Side-chain changes in a minibinder against a Fur family ferric uptake regulator

The target is a ferric uptake regulator of the Fur family, from bacteria of the candidate phyla.

Target sequence: MNTVAPSRQTKYCQAIETILAGRGHATNAELLRELRESFPGLSATTVHRATARLAGRGQIALAPPAPDGSLRYDHVTKPHDHFMCSACGALRDTDVMHDITPLLEARIGNCRISGRLTIMGTCQQCMKGELA

Starting minibinder sequence: QNFFNPKAFYELLTEKEKEELIKIYKKYAKEKDEEEALEQFSKAWLEFTLKNASEEEKEESEEEDEEEKEKERGDFEKLFSFLSKLVNQ

Modelled complex:
């Protein structure tokens, strides 16, 4: 009897999607830490393989990396924009491009913008630290 | 599109895993054929990780298709290059 394994998500893939749904964005380090609460001894290699599989299949997306260069994953797979704090790495989804896309497209030679935009700056929390 | 960061991956490993990864790198870095060295390194590292893996982790490994395997090979190439810099400093 030969059965093809279902294309459904494995246990770890399901847990990763659940964590991302709650957080919005996460690095493999953050995922591993949370996953180890339920799966003690889970390896970094397994998390890497699971996130790479989900991303390759379009079930999660790549987000802007953390300031240390760590890969980050995004629960939202449809194109959208982010604000990233360059000091602490916090990400926020944004839709400000909705209002300014025609201006930008005109300025770059009437090209269509179809990718993601990441707006870098300093979040309010980090600005309080800098002013102190 | 390969966004793998080998330094960040390496830092997630346990000390035992780091030691084994470096040991495997040193064993196969001697190979003059760079492509063969990479293939042997990748195989040995995967064998090590699966030796101690749970059944669910082994099932996860078996779910990979050919595109996923090719992308993973690119990740191992970056890891191999990172280890070369780490070991030969």
């Amino acid at each position: 009897m030969n059965t093809v394994a279902p294309s459904r998500q494995t246990k770890y893939c399901q847990a990763i999607e659940t964590i991302l749904a709650g957080r919005g964005h996460a690095t493999n380090a953050e995922l591993l830490r949370e996953l180890r609460e339920s799966f003690p001894g889970l390896s970094a290699t397994t998390v890497h393989r699971a996130t790479a599989r989900l991303a390759g299949r379009g079930q999660i997306a790549l987000a802007p990396p953390a300031p240390d260069g760590s890969l980050r994953y995004d629960h939202v797979t449809k194109p959208h924009d982010h604000f990233m704090c360059s000091a602490c790495g916090a990400l926020r989804d944004t839709d400000v491009m909705h209002d300014i896309t025609p201006l930008l497209e005109a300025r770059i030679g009437n090209c269509r913008i179809s990718g993601r935009l990441t707006i870098m700056g300093t979040c309010q929390q980090c600005m309080k630290g800098e002013l102190a | 599109q390969n966004f793998f960061n080998p330094k960040a991956f390496y830092e997630l490993l346990t000390e035992k895993e780091k030691e084994e990864l470096i040991k495997i790198y040193k064993k196969y870095a001697k190979e003059k054929d760079e492509e063969e060295a990479l293939e042997q390194f990748s195989k040995a590292w995967l064998e090590f990780t699966l030796k101690n893996a749970s059944e669910e982790e082994k099932e996860e490994s078996e779910e990979e298709d050919e595109e996923e395997k090719e992308k993973e090979r690119g990740d191992f190439e970056k890891l191999f290059s990172f280890l070369s810099k780490l070991v030969n400093q």

All structures and outcomes described here are computed predictions, not measurements.

The first trial is Leu12Phe/Glu72Asp. Binder Leu12, in helix 1, rests against target Asn28, Ala29 and Ala44, and binder Glu72 forms a salt bridge with target Arg49. The pair is a predicted loss for binding. The variant cannot be placed reliably on the target, so its contacts are unknown. The ring may be too bulky, or aspartate too short to reach the arginine.

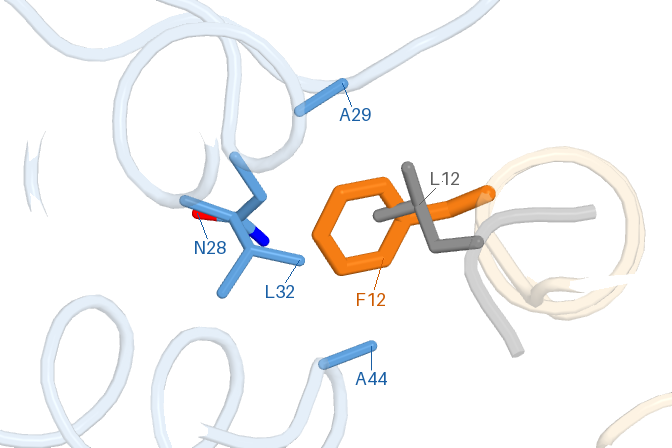
Leu12Phe beside target Asn28, Ala29, Leu32 and Ala44, with the old side chain gray, the new one orange and target residues blue. Dashes in these pictures mark polar contacts in a single prediction; only those that persist from model to model count as bonds in the text.

The starting design remains the template, the best design so far, and receives Glu57Asp/Glu64Lys. Binder Glu57, in helix 4, hydrogen-bonds to target Ser43 and Thr46 and lies against Tyr12 and Leu42, while binder Glu64 pairs with target Arg49. This variant is expected to bind more weakly than the template. No dependable binding mode emerges. Shortening residue 57 could break its hydrogen bonds, and lysine could be repelled by the arginine.

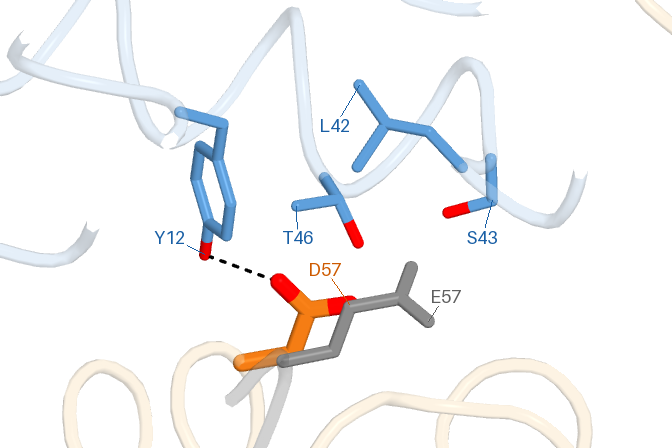
Glu57Asp with target Tyr12, Leu42, Ser43 and Thr46.

Ala8Tyr/Ser54Leu replaces a helix 1 alanine that touches target Ser70 and a loop serine that hydrogen-bonds to target Tyr12. Incorporating both is predicted to reduce affinity. The resulting complex is uncertain, but leucine has no hydroxyl to offer, and the new tyrosine may lack room.

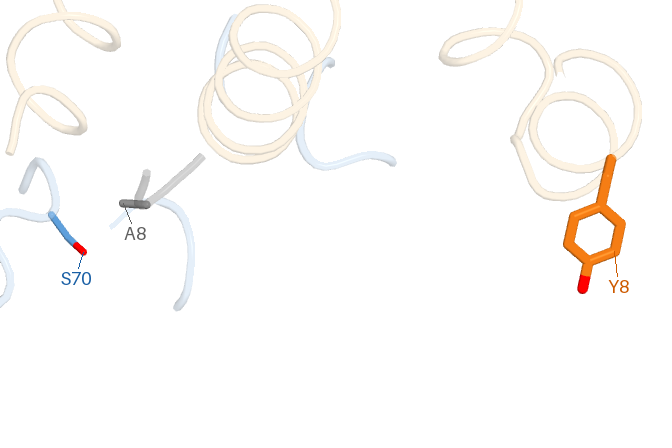
Ala8Tyr near target Ser70, with the two designs superposed.

Ser61Ala/Glu63Trp alters a helix 4 serine that hydrogen-bonds to target Arg49 and a loop glutamate that lies against target Arg53. The computed annotation is strongly affinity-enhancing, and the variant becomes the template. Ala61 now packs against Arg49, Trp63 only grazes target Arg8 and Arg53, and binder Glu60 gains contact with target Thr46. Alanine may stabilize the helix and let it seat more closely, although neither change is tested alone.

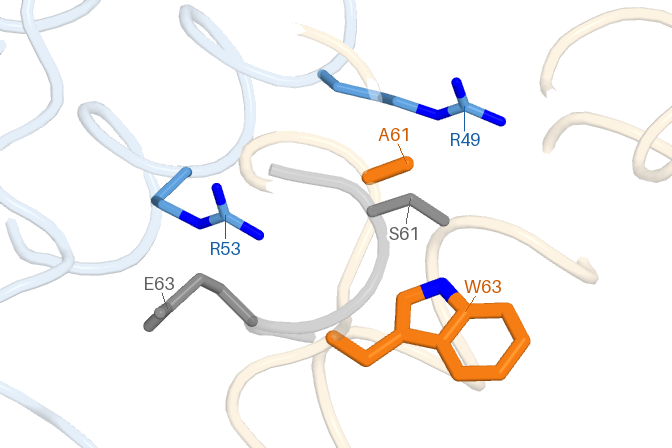
Ser61Ala/Glu63Trp with target Arg49 and Arg53, the two designs superposed.

Leu12Val/Ala61Pro changes the leucine facing target Asn28, Ala29 and Ala44 and the new alanine on target Arg49. Modelled affinity stands far below that of the template. Val12 reaches only Ala29, and Pro61 contacts target Arg53 instead. The binder shifts, bringing its Trp45 and Leu46 to the interface while its Glu60 leaves target Thr10. Proline probably distorts helix 4, and valine seems too short to span the leucine's patch.

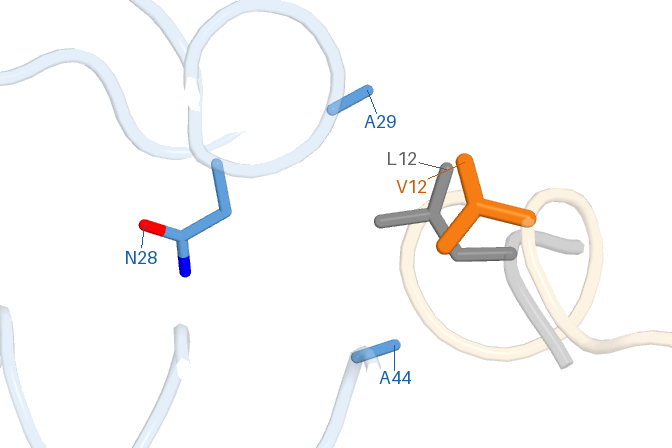
Leu12Val with target Asn28, Ala29 and Ala44.

In Ala8His/Glu64Ile, the outgoing alanine touches target Ser70, and the glutamate, in this template, only brushes target Arg57. The combination is a computed loss for binding. His8 contacts target Asp68, Gly69 and Ser70 and hydrogen-bonds to the Asp68 backbone, while Ile64 hardly engages the target. Meanwhile binder Glu60 loses its packing with target Thr46 and Ala50, and binder Ala61 with target Arg49. These losses on helix 4 may outweigh what histidine adds.

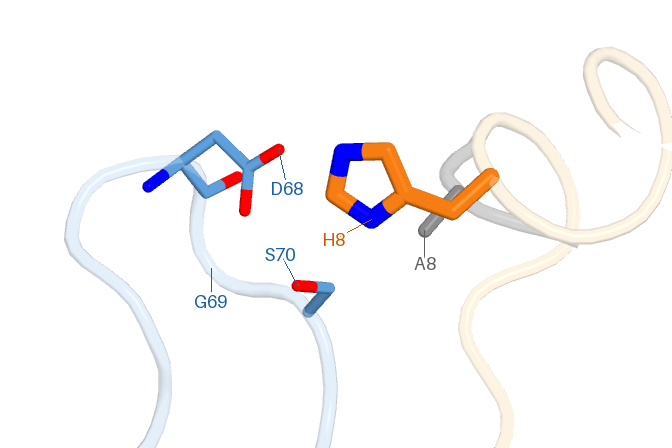
Ala8His with target Asp68, Gly69 and Ser70.

Glu64Trp/Asp75Ile changes the same lightly engaged glutamate and a helix 5 aspartate that hydrogen-bonds to target His48. The variant is expected to bind much more weakly than the template. Its position on the target is unresolved. Isoleucine cannot make a side-chain hydrogen bond, and removing two acids may lessen attraction to this arginine-rich surface.

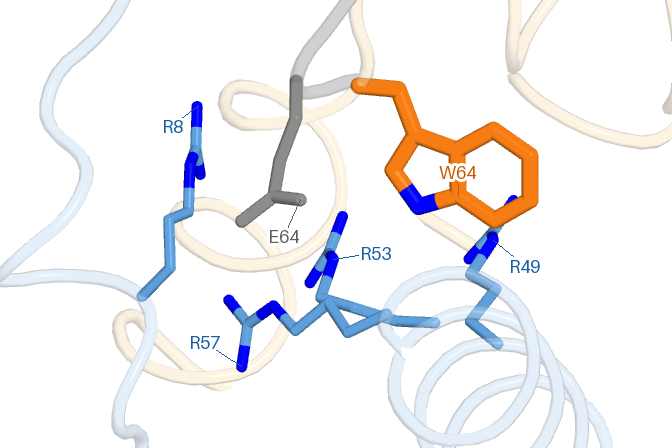
Glu64Trp among target Arg8, Arg49, Arg53 and Arg57, with the two designs superposed.

The next trial is Glu56Lys/Glu68Ile. Binder Glu56 forms a salt bridge with target Lys11 and touches Tyr12, and binder Glu68 lies against target Arg53. Incorporating these changes is predicted to reduce affinity sharply. No reliable complex is obtained. Charge is a plausible cause, since one lysine would face another and the arginine would lose an acidic neighbor.

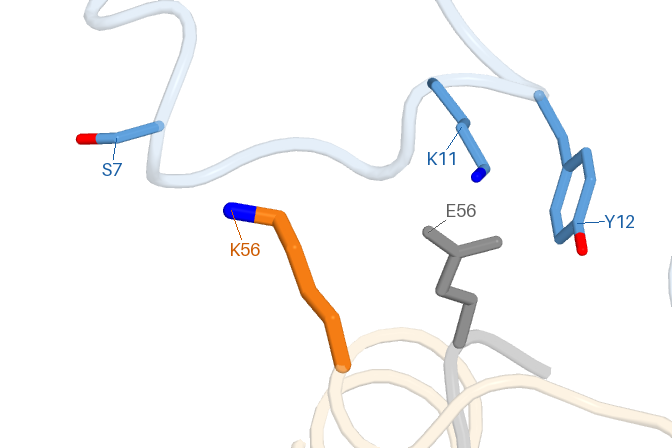
Glu56Lys with target Ser7, Lys11 and Tyr12.

Phe4Thr/Ala61Gln replaces a loop phenylalanine resting on target His48 and the alanine on target Arg49. The predicted annotation is strongly affinity-reducing. Thr4 still touches His48, and Gln61 hydrogen-bonds to target Thr46 and, through its backbone, to Arg49, but binder Phe9 loses target Thr45. The new bonds may not repay the cost of fitting a longer polar side chain at position 61, and threonine offers less nonpolar surface at position 4.

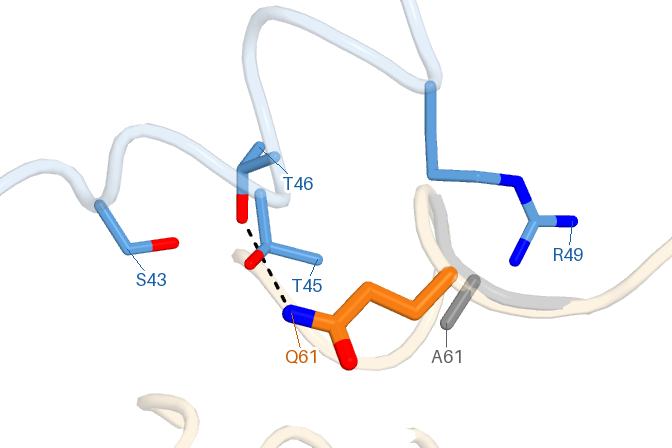
Ala61Gln with target Ser43, Thr45, Thr46 and Arg49.

Phe9Met/Leu12Lys alters one face of binder helix 1, where Phe9 contacts target Thr45 and His48 and Leu12 covers target Asn28, Ala29 and Ala44. Computed affinity stands far below that of the template. The new contacts cannot be assigned with confidence. A flexible chain replacing the ring and a charge replacing leucine probably weaken this hydrophobic face.

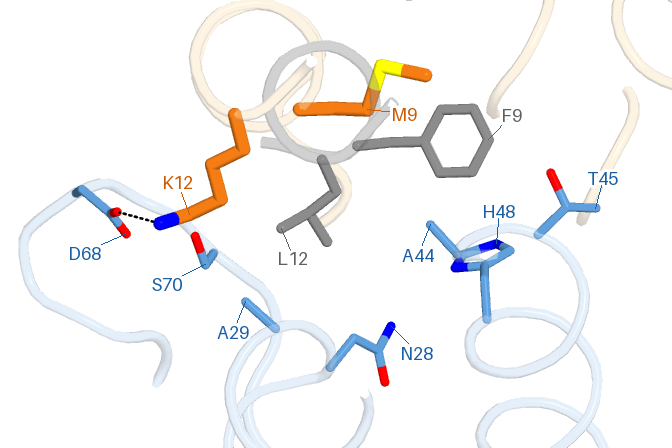
Phe9Met/Leu12Lys with target residues including Asn28, Ala29, Ala44, Thr45 and His48.

Phe4Tyr/Leu13Phe enlarges two binder loop residues, the first lying on target His48 and the second just reaching target Ala44. This is a large predicted loss for binding. Tyr4 keeps the His48 contact and Phe13 settles against Ala44, yet binder Glu60 loses its packing with target Tyr12, and binder Ala61 with target Arg49. The local contacts do not explain the result, though added bulk might unseat helix 4.

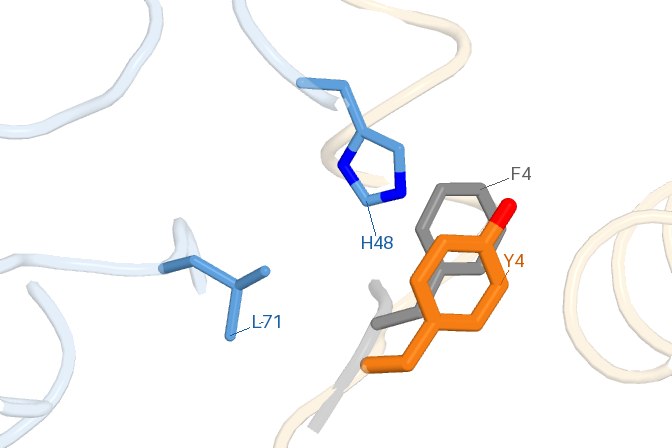
Phe4Tyr with target His48 and Leu71.

Phe3His/Leu12Ser changes a loop phenylalanine touching target Leu62, together with the leucine on target Asn28, Ala29 and Ala44. The variant is expected to show much weaker binding than the template. It has no well-defined placement, plausibly because both changes give up hydrophobic contact. Every replacement of Leu12 so far has fared worse, though always alongside another change.

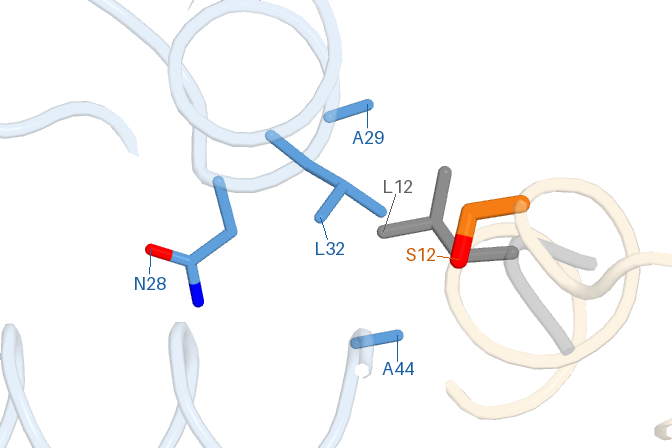
Leu12Ser with target Asn28, Ala29, Leu32 and Ala44.

Glu60Asp/Asp75Val changes two binder acids. Glu60 hydrogen-bonds to target Thr10, forms a salt bridge with Arg53 and lies against Tyr12, Thr46 and Ala50, while Asp75 hydrogen-bonds to target His48. Incorporating the pair is predicted to reduce affinity greatly. The bound arrangement is uncertain. Aspartate may be too short to fill the site of residue 60, and valine has no polar group for the histidine.

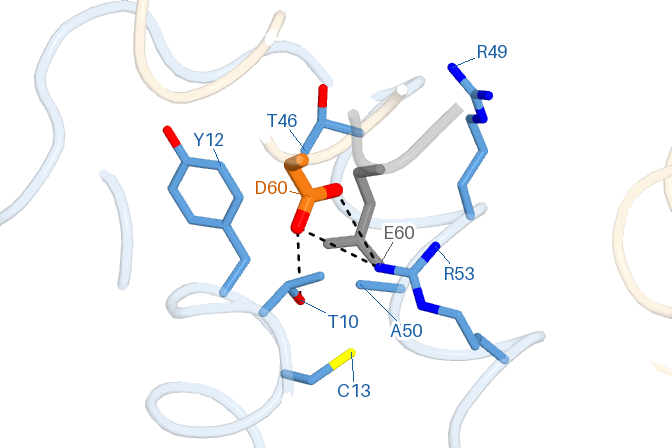
Glu60Asp with target residues including Thr10, Tyr12, Thr46, Ala50 and Arg53.

Phe3Tyr/Phe4Ile changes adjacent loop residues that contact target Leu62 and His48, respectively. The computed annotation is affinity-enhancing, and both changes enter the template. Tyr3 retains Leu62 and also reaches Ala52, Ala55 and Gly56 on a target helix, while Ile4 stays on His48. Those small residues probably give the ring a flat surface to lie on, but the isoleucine may also contribute.

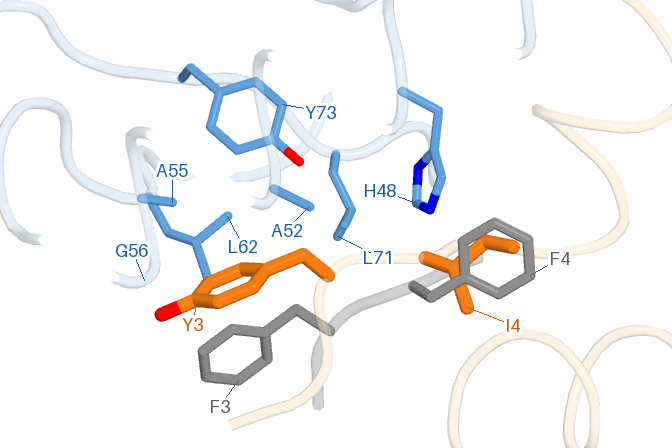
Phe3Tyr/Phe4Ile with target residues including His48, Ala52, Ala55, Gly56 and Leu62, the two designs superposed.

Glu60Phe/Asp65Asn replaces the glutamate linking target Thr10 and Arg53 and a loop aspartate with no persistent target contact. Predicted affinity stands about level with that of the template, which is retained. Phe60 packs against target Tyr12, Cys13, Arg49, Ala50 and Arg53 and keeps its backbone hydrogen bond to Arg53, while Asn65 remains unengaged. Binder Glu68 gains a salt bridge with target Arg57, and binder Asp75 and Phe76 pack against target His48. However, binder Ser54 and Glu56 lose contacts with target Tyr12, and binder Glu62 its bond to Arg53. The gains appear to offset the losses.

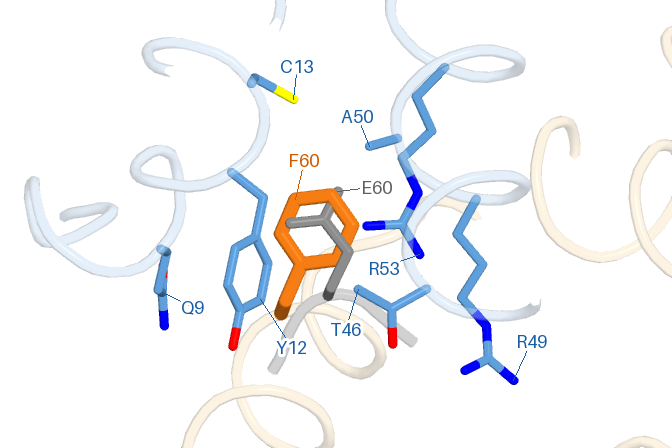
Glu60Phe with target residues including Tyr12, Cys13, Arg49, Ala50 and Arg53.

Phe9Asn/Glu56Val changes the ring lying on target Thr45 and His48 and the glutamate paired with target Lys11. The combination is a large computed loss for binding. No trustworthy complex results, presumably because aromatic packing and a salt bridge are removed together.

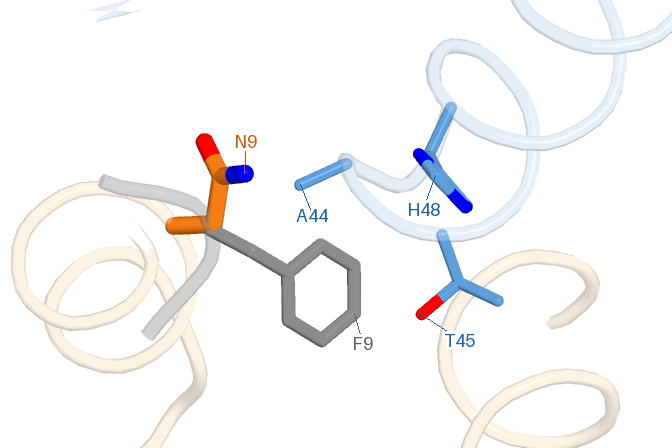
Phe9Asn with target Ala44, Thr45 and His48, the two designs superposed.

The best design overall carries Phe3Tyr/Phe4Ile/Ser61Ala/Glu63Trp. Its interface is modelled with confidence, and it is predicted to bind far better than the starting design.

Final sequence: QNYINPKAFYELLTEKEKEELIKIYKKYAKEKDEEEALEQFSKAWLEFTLKNASEEEKEEAEWEDEEEKEKERGDFEKLFSFLSKLVNQ

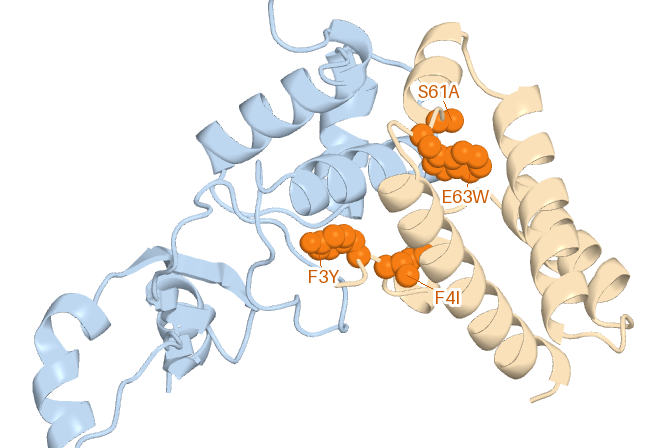
The final complex, with the target pale blue, the binder pale orange and side chains that differ from the start as orange spheres.

The predictions favor a binder that combines a hydrophobic N-terminal region with acidic helices 4 and 5, although paired changes leave each position's role an inference. In the hydrophobic region, they favor tyrosine at 3 against target Ala52, Ala55, Gly56 and Leu62, isoleucine at 4 and phenylalanine at 9 around target His48, a small residue at 8, and leucine at 12 on target Asn28, Ala29 and Ala44. On helix 4, they favor glutamate at 56 for target Lys11, glutamate at 57 for target Ser43 and Thr46, and alanine at 61 against target Arg49. Position 60 appears to need enough size to fill its site, with glutamate or phenylalanine serving comparably. Binder Glu64, Glu68 and Glu72 meet the target's arginines, and binder Asp75 bonds to its His48. The predictions disfavor polar replacements at 9 and 12, proline or glutamine at 61, charge reversal opposite basic target residues, and added bulk that gains a local contact while loosening helix 4.